# Reshaping a nanobody against a RelE/StbE family toxin

Let us begin with an arginine. It sat on a strand of our target, a bacterial RelE/StbE family addiction module toxin, where it met both the backbone and an acidic side chain of a nanobody's CDR3 loop. Around it lay more basic residues and a hydrophobic patch.

The target sequence: MTVVYLESARKQLKRLDNSIRRRILDYMDEVAQLKNPESRGKMLVGKLHGFWRYRVGDYRILCRINDKALVITVIKLGHRSAVYNA

The starting nanobody: QVQLVESGGGLVQAGGSLRLSCAASGIISNLIAMGWYRQAPGKERELVAGIETYIGETYYADSVKGRFTISRDNAKNTVYLQMNSLKPEDTAVYYCAALDIFADEPNYWGQGTQVTVSS

A model of the two together, with the target as the first chain:
């Protein structure tokens, strides 16, 4: 599959330290090479079908997977620290 | 924390229209979707409409398709529910809900706004 980054995700990646940005980019490239990319992710429950979430360290990565187009669209990153404060 | 504030509910005659608003504030950077649920007396709460924050993909319950439109103002972090051709069956308390990237189901809720549709 091909990985595409939405502008929102590109802006977030641009602000990261080089090491974490590269780790996220490499992770998504590995996921896209899998026979079943969904196997490493978690589908979000409810009416937002086709949205998948991955984890890299303290980050969550929201994606939309299009099996017909063979495209994984990275939509947004989230940082885990906000969860502990909730 | 995320705070959701609804407005726009009220009493309207069948066939009329209302526009609900929900403004999100607080630590909203991790929100990935917002939407509207409704609950009539003696019934379970149901999802009416939802919108994904970044792509803008929408969802509607079958009972409201073609009559209700959800939209989002990105600059104001506000979602709207335009409710047209209202029916008495639409009478309910309407709740704004939000989903953050770490949750599996909506984890922030407004206090609700009453919508009453008279025949």
């Amino acid at each position: 599959m091909t990985v595409v980054y939405l502008e929102s995700a590109r802006k977030q990646l641009k602000r990261l330290d080089n090491s974490i940005r590269r780790r996220i980019l490499d992770y998504m490239d590995e996921v896209a090479q899998l026979k079943n990319p969904e196997s490493r992710g978690k589908m979000l429950v409810g009416k937002l079908h086709g949205f998948w979430r991955y984890r890299v360290g303290d980050y969550r990565i929201l994606c939309r997977i299009n099996d017909k187009a063979l495209v994984i669209t990275v939509i947004k990153l989230g940082h885990r620290s906000a969860v502990y404060n909730a | 924390q995320v705070q959701l504030v609804e407005s726009g509910g009220g009493l309207v005659q069948a066939g009329g229209s209302l526009r609900l608003s929900c403004a999100a504030s607080g630590i909203i950077s991790n929100l990935i979707a917002m939407g509207w649920y409704r609950q009539a007396p003696g019934k379970e709460r149901e999802l009416v409409a939802g919108i994904e924050t970044y792509i803008g993909e929408t969802y509607y319950a079958d009972s409201v398709k073609g009559r209700f439109t959800i939209s989002r103002d990105n600059a104001k972090n506000t979602v709207y529910l335009q409710m047209n051709s209202l029916k008495p069956e639409d009478t309910a308390v309407y709740y704004c809900a939000a989903l953050d990237i770490f949750a599996d189901e909506p984890n922030y809720w407004g206090q609700g706004t009453q919508v009453t549709v008279s025949s």

That arginine was R53, numbering sequentially along each chain rather than by an antibody scheme. All structures and binding effects were computed, and none was tested experimentally. At each step, a script made substitutions in the best nanobody so far, the parent sequence, which was replaced only when a variant improved on it.

## Y59G

In the binder's CDR2, Y59 rested against target K47. The predicted effect of Y59G on binding was favorable, and it was carried forward.

Glycine only grazed the target's G46–L48 loop, but binder framework residue L47 gained contact with G46. Removing the ring may have let that loop settle closer, although contacts with target S8 and L62 were lost.

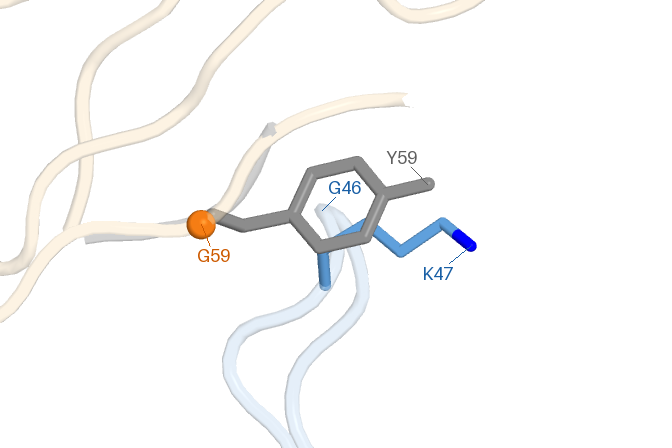
Y59G, with the old binder overlaid on the new pose, shows the old side chain in gray, the new residue in orange, and target G46 and K47 in blue. Only one of the repeated predictions is pictured each time, with dashes for its possible hydrogen bonds; the text goes by what most predictions agree on, which may be fewer bonds.

## I27L + I55E

I27 in CDR1 brushed target N85, while I55 in CDR2 lay against target F51, R64 and I75. In the model, I27L + I55E seemed to strongly disfavor complex formation.

No reliable pose emerged. A charge beside F51 and I75 could have been costly, but neither substitution was tried alone.

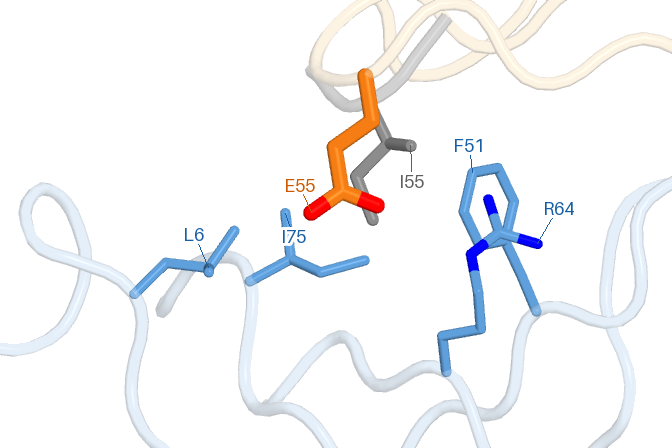
The I55E site is shown with target L6, F51, R64 and I75.

## S29D + Y54D

S29 in CDR1 made a backbone hydrogen bond to target K76. Y54 in CDR2 hydrogen-bonded to the same lysine and touched target I75. Given S29D + Y54D, the variant was expected to surpass the parent sequence in binding, and both were kept.

D29 preserved its bond, D54 formed a salt bridge with K76, and binder L31 gained a backbone hydrogen bond there. Charge pairing plausibly helped, though the credit could not be divided.

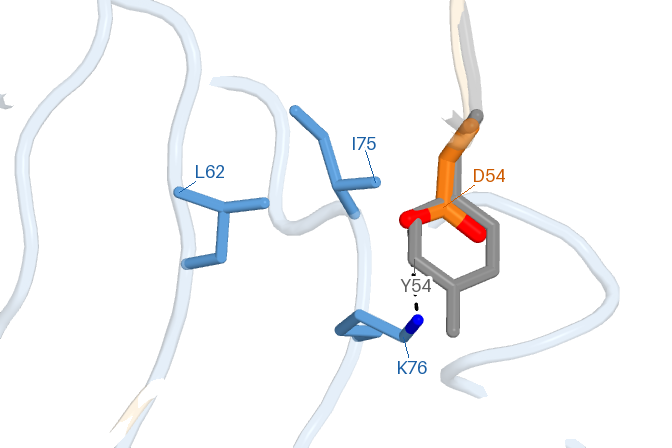
Y54D is shown with target L62, I75 and K76.

## I55L

Binder I55 now touched target F51 and I75. For the I55L variant, predicted affinity stayed about level, so the parent sequence stood.

Leucine kept both contacts and reached target R64. The patch apparently accepted either of these similarly sized hydrophobic side chains.

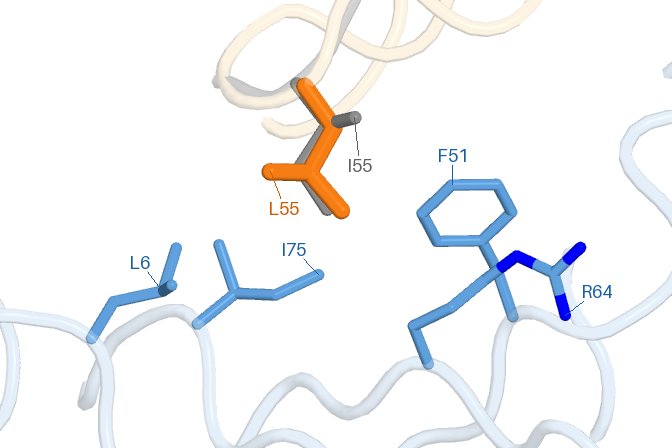
I55L appears beside target L6, F51, R64 and I75.

## I27Y + A33E

In CDR1, I27 had no stable partner, and A33 just reached target L48. For I27Y + A33E, the computed verdict was probable impairment.

Y27 met target S81 and Y84, and E33 pressed against L48. Placing a carboxylate against leucine may have outweighed the added contacts.

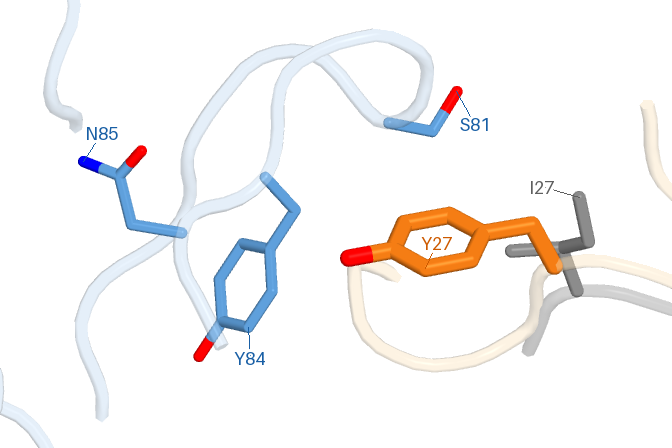
I27Y is shown with target S81, Y84 and N85.

## I101F + D104K

In CDR3, I101 made a backbone hydrogen bond to target R53 and nestled against R53, R60 and G78. Binder D104 formed salt bridges with target K42 and R53. The short version for I101F + D104K was much worse predicted binding.

The complex could not be modelled with confidence. Charge reversal, crowding by the ring, or both could have been responsible.

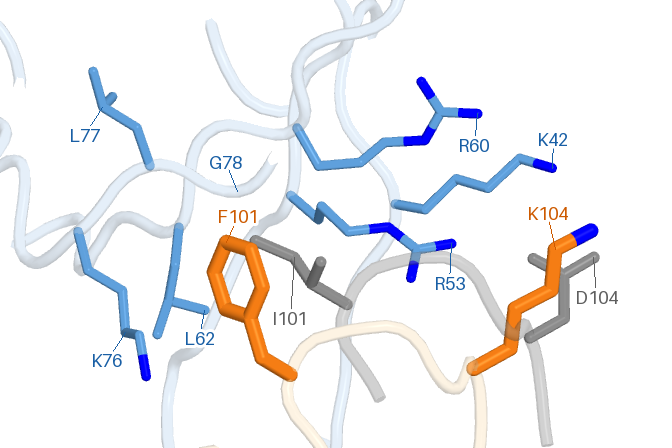
The I101F + D104K sites appear with target residues including K42, R53, R60 and G78.

## G59Y

Binder G59 skimmed target K47 and L48. The modelled effect of G59Y on binding was unfavorable.

Tyrosine again leaned on K47, and binder L47 lost target G46. This mirrored the first step, supporting the idea that the target loop needed room.

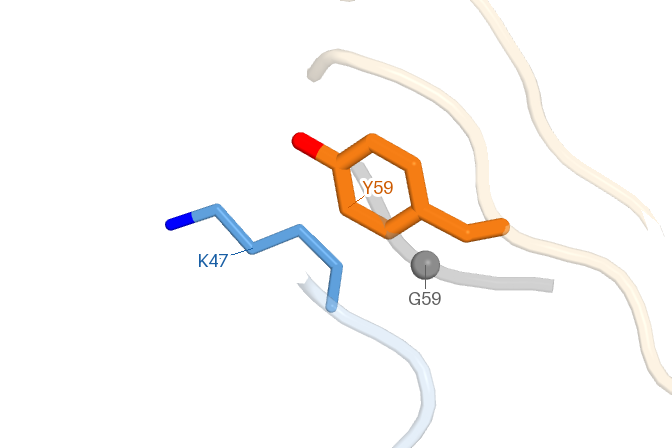
G59Y appears beside target K47.

## G59D + F102L

While binder G59 scarcely met the target, F102 in CDR3 spread across target R60, G78, H79 and R80. G59D + F102L was predicted to disfavor complex formation sharply.

D59 touched target K47. L102 made a backbone hydrogen bond to target R53 but retained only R80 among the ring's partners. Lost aromatic coverage was one plausible cause, and crowding at position 59 another.

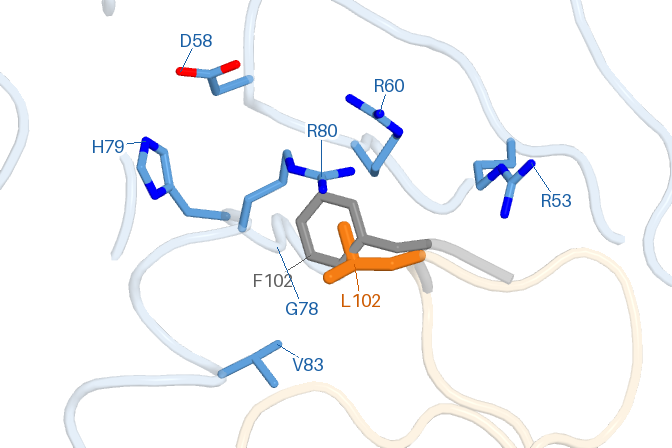
F102L is shown with target residues including R60, G78, H79 and R80.

## A33E

Binder A33 lay at the edge of target L48. Given A33E alone, the variant was expected to fall short of the parent sequence in binding.

Glutamate contacted target K47 without forming a salt bridge, and binder E57 and I101 lost packing against target R64 and R53, respectively. The larger, charged side chain probably disturbed the fit.

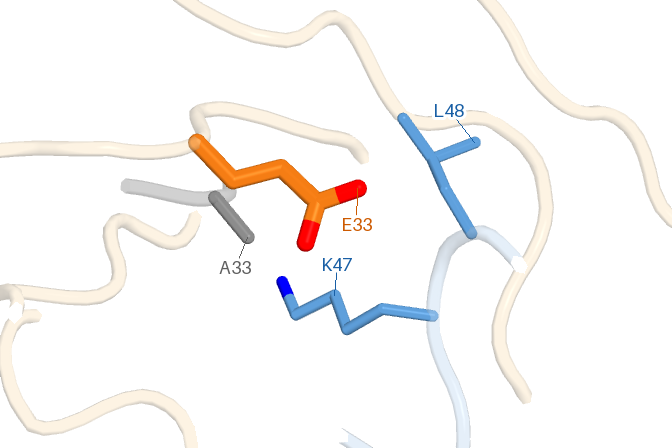
A33E appears beside target K47 and L48.

## I55F + A103Y

Binder I55 sat on target F51 and I75, and A103 in CDR3 made a backbone hydrogen bond to target R53. For the I55F + A103Y variant, computed affinity fell steeply.

F55 added target L6 and R64, and Y103 kept the backbone bond, while binder I101 lost packing against R53. Either ring might have been too bulky, but the contacts did not explain so large a drop.

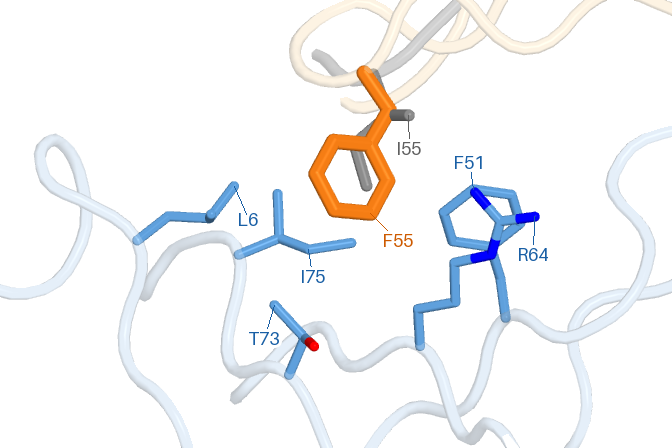
I55F is shown with target L6, F51, R64, T73 and I75.

## L31F + E52P

L31 in CDR1 had a backbone hydrogen bond to target K76, and E52 in CDR2 lay against target F51. The prediction for L31F + E52P was probable impairment, and a severe one.

F31 kept its bond and P52 added target L48, but binder I32 lost target L44 and binder L47 lost target G46. Proline may have distorted CDR2, though its part was not isolated.

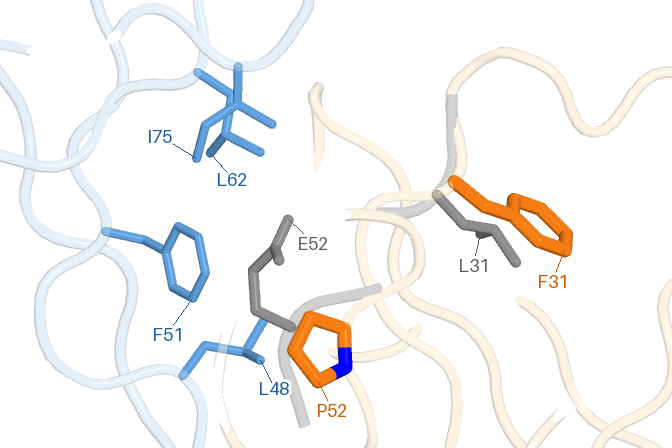
L31F + E52P appears with target L48, F51, L62 and I75.

## E52I

This step changed only binder E52, the neighbor of target F51. In short, E52I was predicted to bind worse.

Isoleucine touched target L48 and F51, but binder L31 lost its bond to target K76, and binder I32 again lost target L44. As with proline, a local gain may have unsettled CDR1.

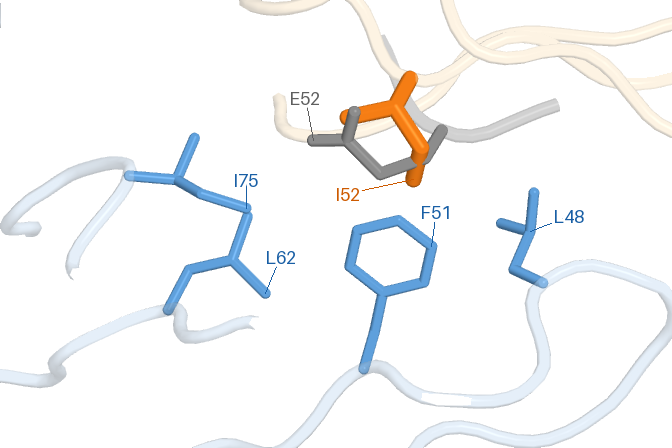
E52I is shown with target L48, F51, L62 and I75.

## I55D + I101Q

Binder I55 contacted target F51 and I75, and binder I101 contacted target R53, R60 and G78. The estimated effect of I55D + I101Q on binding was strongly unfavorable.

There was no trustworthy pose to inspect. Both substitutions put polar groups where hydrocarbon had packed, and either could have been costly.

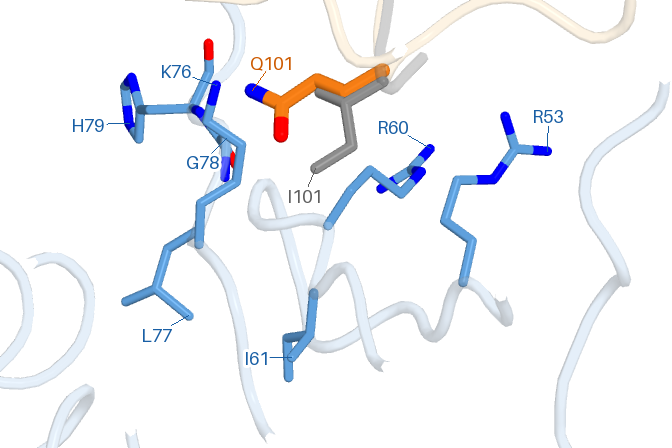
I101Q, overlaid on the earlier design's pose, appears with target residues including R53, R60 and G78.

## G59S + D104K

Binder G59 lightly touched target K47 and L48, while binder D104 paired with target K42 and R53. Relative to the parent sequence, G59S + D104K seemed to disfavor the modelled complex.

S59 hydrogen-bonded to the backbone of target G46 and touched K47, which binder L47 lost. K104 had neither salt bridge. A positive charge among basic residues was a likely liability, though serine may have contributed.

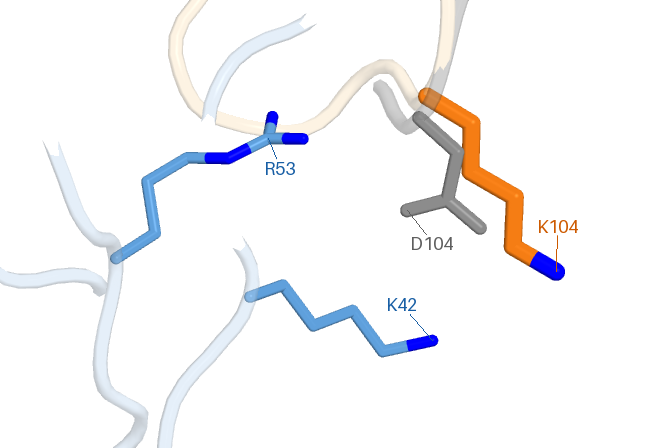
D104K appears beside target K42 and R53.

## I101V

Binder I101 rested on target R53, R60 and G78. Given I101V, the variant was expected to fall far short of the parent sequence in binding.

Valine retained the backbone hydrogen bond and both arginine contacts but lost G78. One carbon smaller, it apparently could not fill the space.

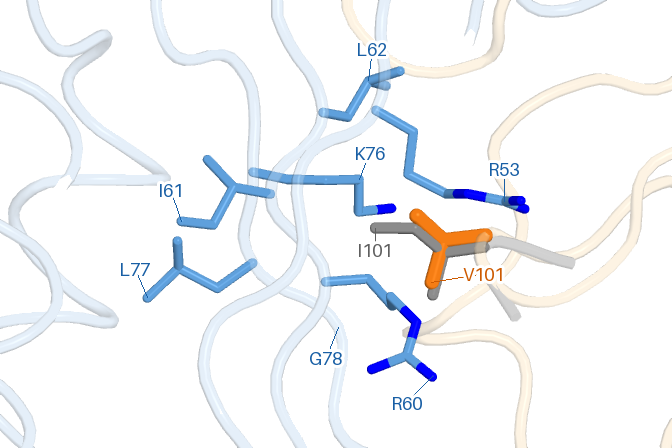
I101V is shown with target residues including R53, R60 and G78.

## N30T

N30 in CDR1 grazed target L77, G78 and H79. For the N30T variant, predicted affinity held roughly level, and the substitution was not kept.

Threonine found no lasting partner, suggesting that those glancing contacts had contributed little.

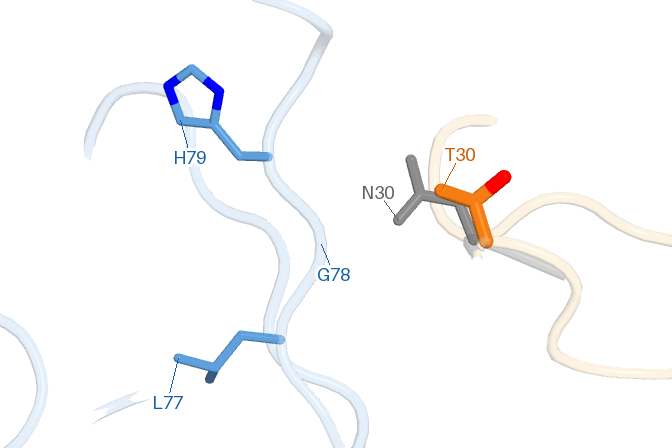
N30T appears beside target L77, G78 and H79.

## I101L

Binder I101 still lay against target R53, R60 and G78. The computed verdict on I101L was a probable wash, so isoleucine stayed.

Leucine kept the backbone bond and both arginines, trading G78 for target L77. Unlike valine, it seemed large enough to reach that strand.

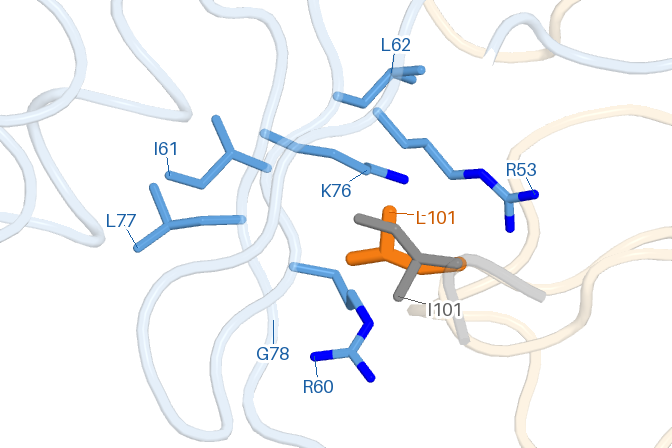
I101L is shown with target residues including R53, R60, L77 and G78.

## I55L + L99Q

Binder I55 touched target F51 and I75, while L99 in CDR3 brushed target L44 and V45. The short version for I55L + L99Q was better predicted binding, and both entered the parent sequence.

L55 added target R64, Q99 only grazed V45, and packing against target R53 passed from binder I101 to I32. Because I55L alone had been neutral, the gain probably came from L99Q or the combination. The contacts offered no clear mechanism.

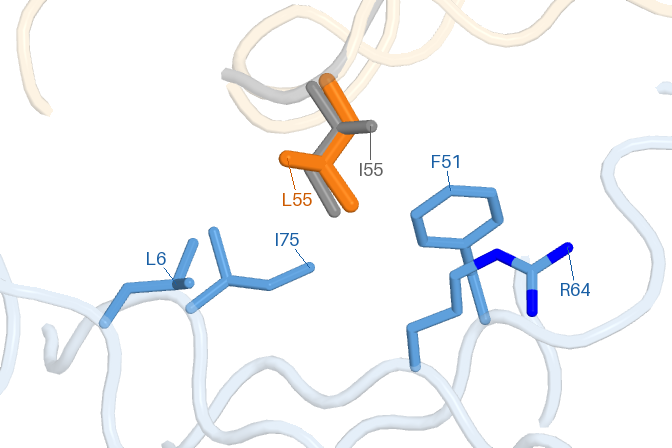
I55L is shown with target L6, F51, R64 and I75.

## N30I + D104E

Binder N30 loosely bordered target K76 through H79, A82 and V83, and binder D104 bridged target K42 and R53. The predicted effect of N30I + D104E on binding was unfavorable.

I30 remained peripheral, while E104 kept the salt bridge to K42 but lost the one to R53. The longer acid may have fitted that pair poorly, although N30I could have shared the blame.

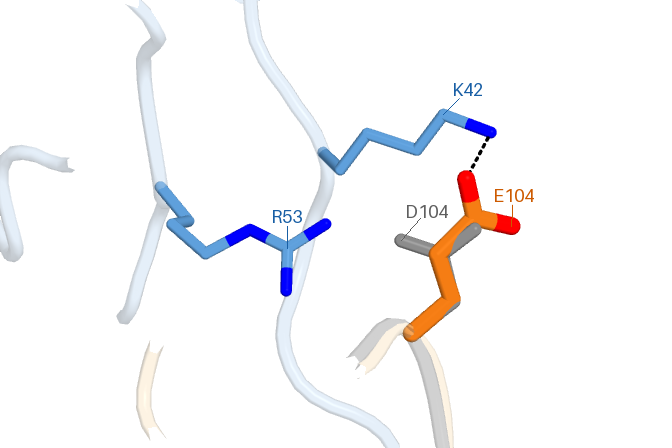
D104E appears beside target K42 and R53.

## S29D + Y54D + I55L + Y59G + L99Q

The best design carried these five substitutions. It was predicted to bind far better than the starting nanobody, with a confidently modelled interface.

Its sequence: QVQLVESGGGLVQAGGSLRLSCAASGIIDNLIAMGWYRQAPGKERELVAGIETDLGETGYADSVKGRFTISRDNAKNTVYLQMNSLKPEDTAVYYCAAQDIFADEPNYWGQGTQVTVSS

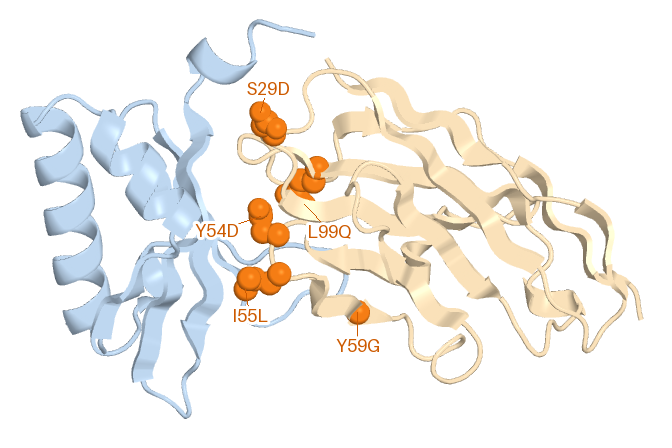
The whole final complex shows the target in pale blue, the binder in pale orange, and side chains that differ from the start as orange spheres.

So what did this target want? The predictions favored acids facing its basic residues: binder D54 at target K76, E57 at target R64, and D104 between target K42 and R53. Backbone hydrogen bonds tied binder positions 29 and 31 to K76, and 101 and 103 to R53.

Among those charges, they favored hydrophobic side chains of fitting size: isoleucine or leucine at binder positions 55 and 101, with F102 retained across target R60 and G78 through R80. Elsewhere on the binder, they preferred glycine at 59, alanine at 33, glutamate at 52 and, alongside L55, glutamine at 99.

Single substitutions argued against valine at 101, tyrosine at 59, glutamate at 33 and isoleucine at 52. Paired ones warned, less decisively, against acids at 55, rings at 55 or 101, and replacing F102 or D104. Throughout, the predictions favored a side chain's fit to its particular spot over simply adding negative charge or contacts.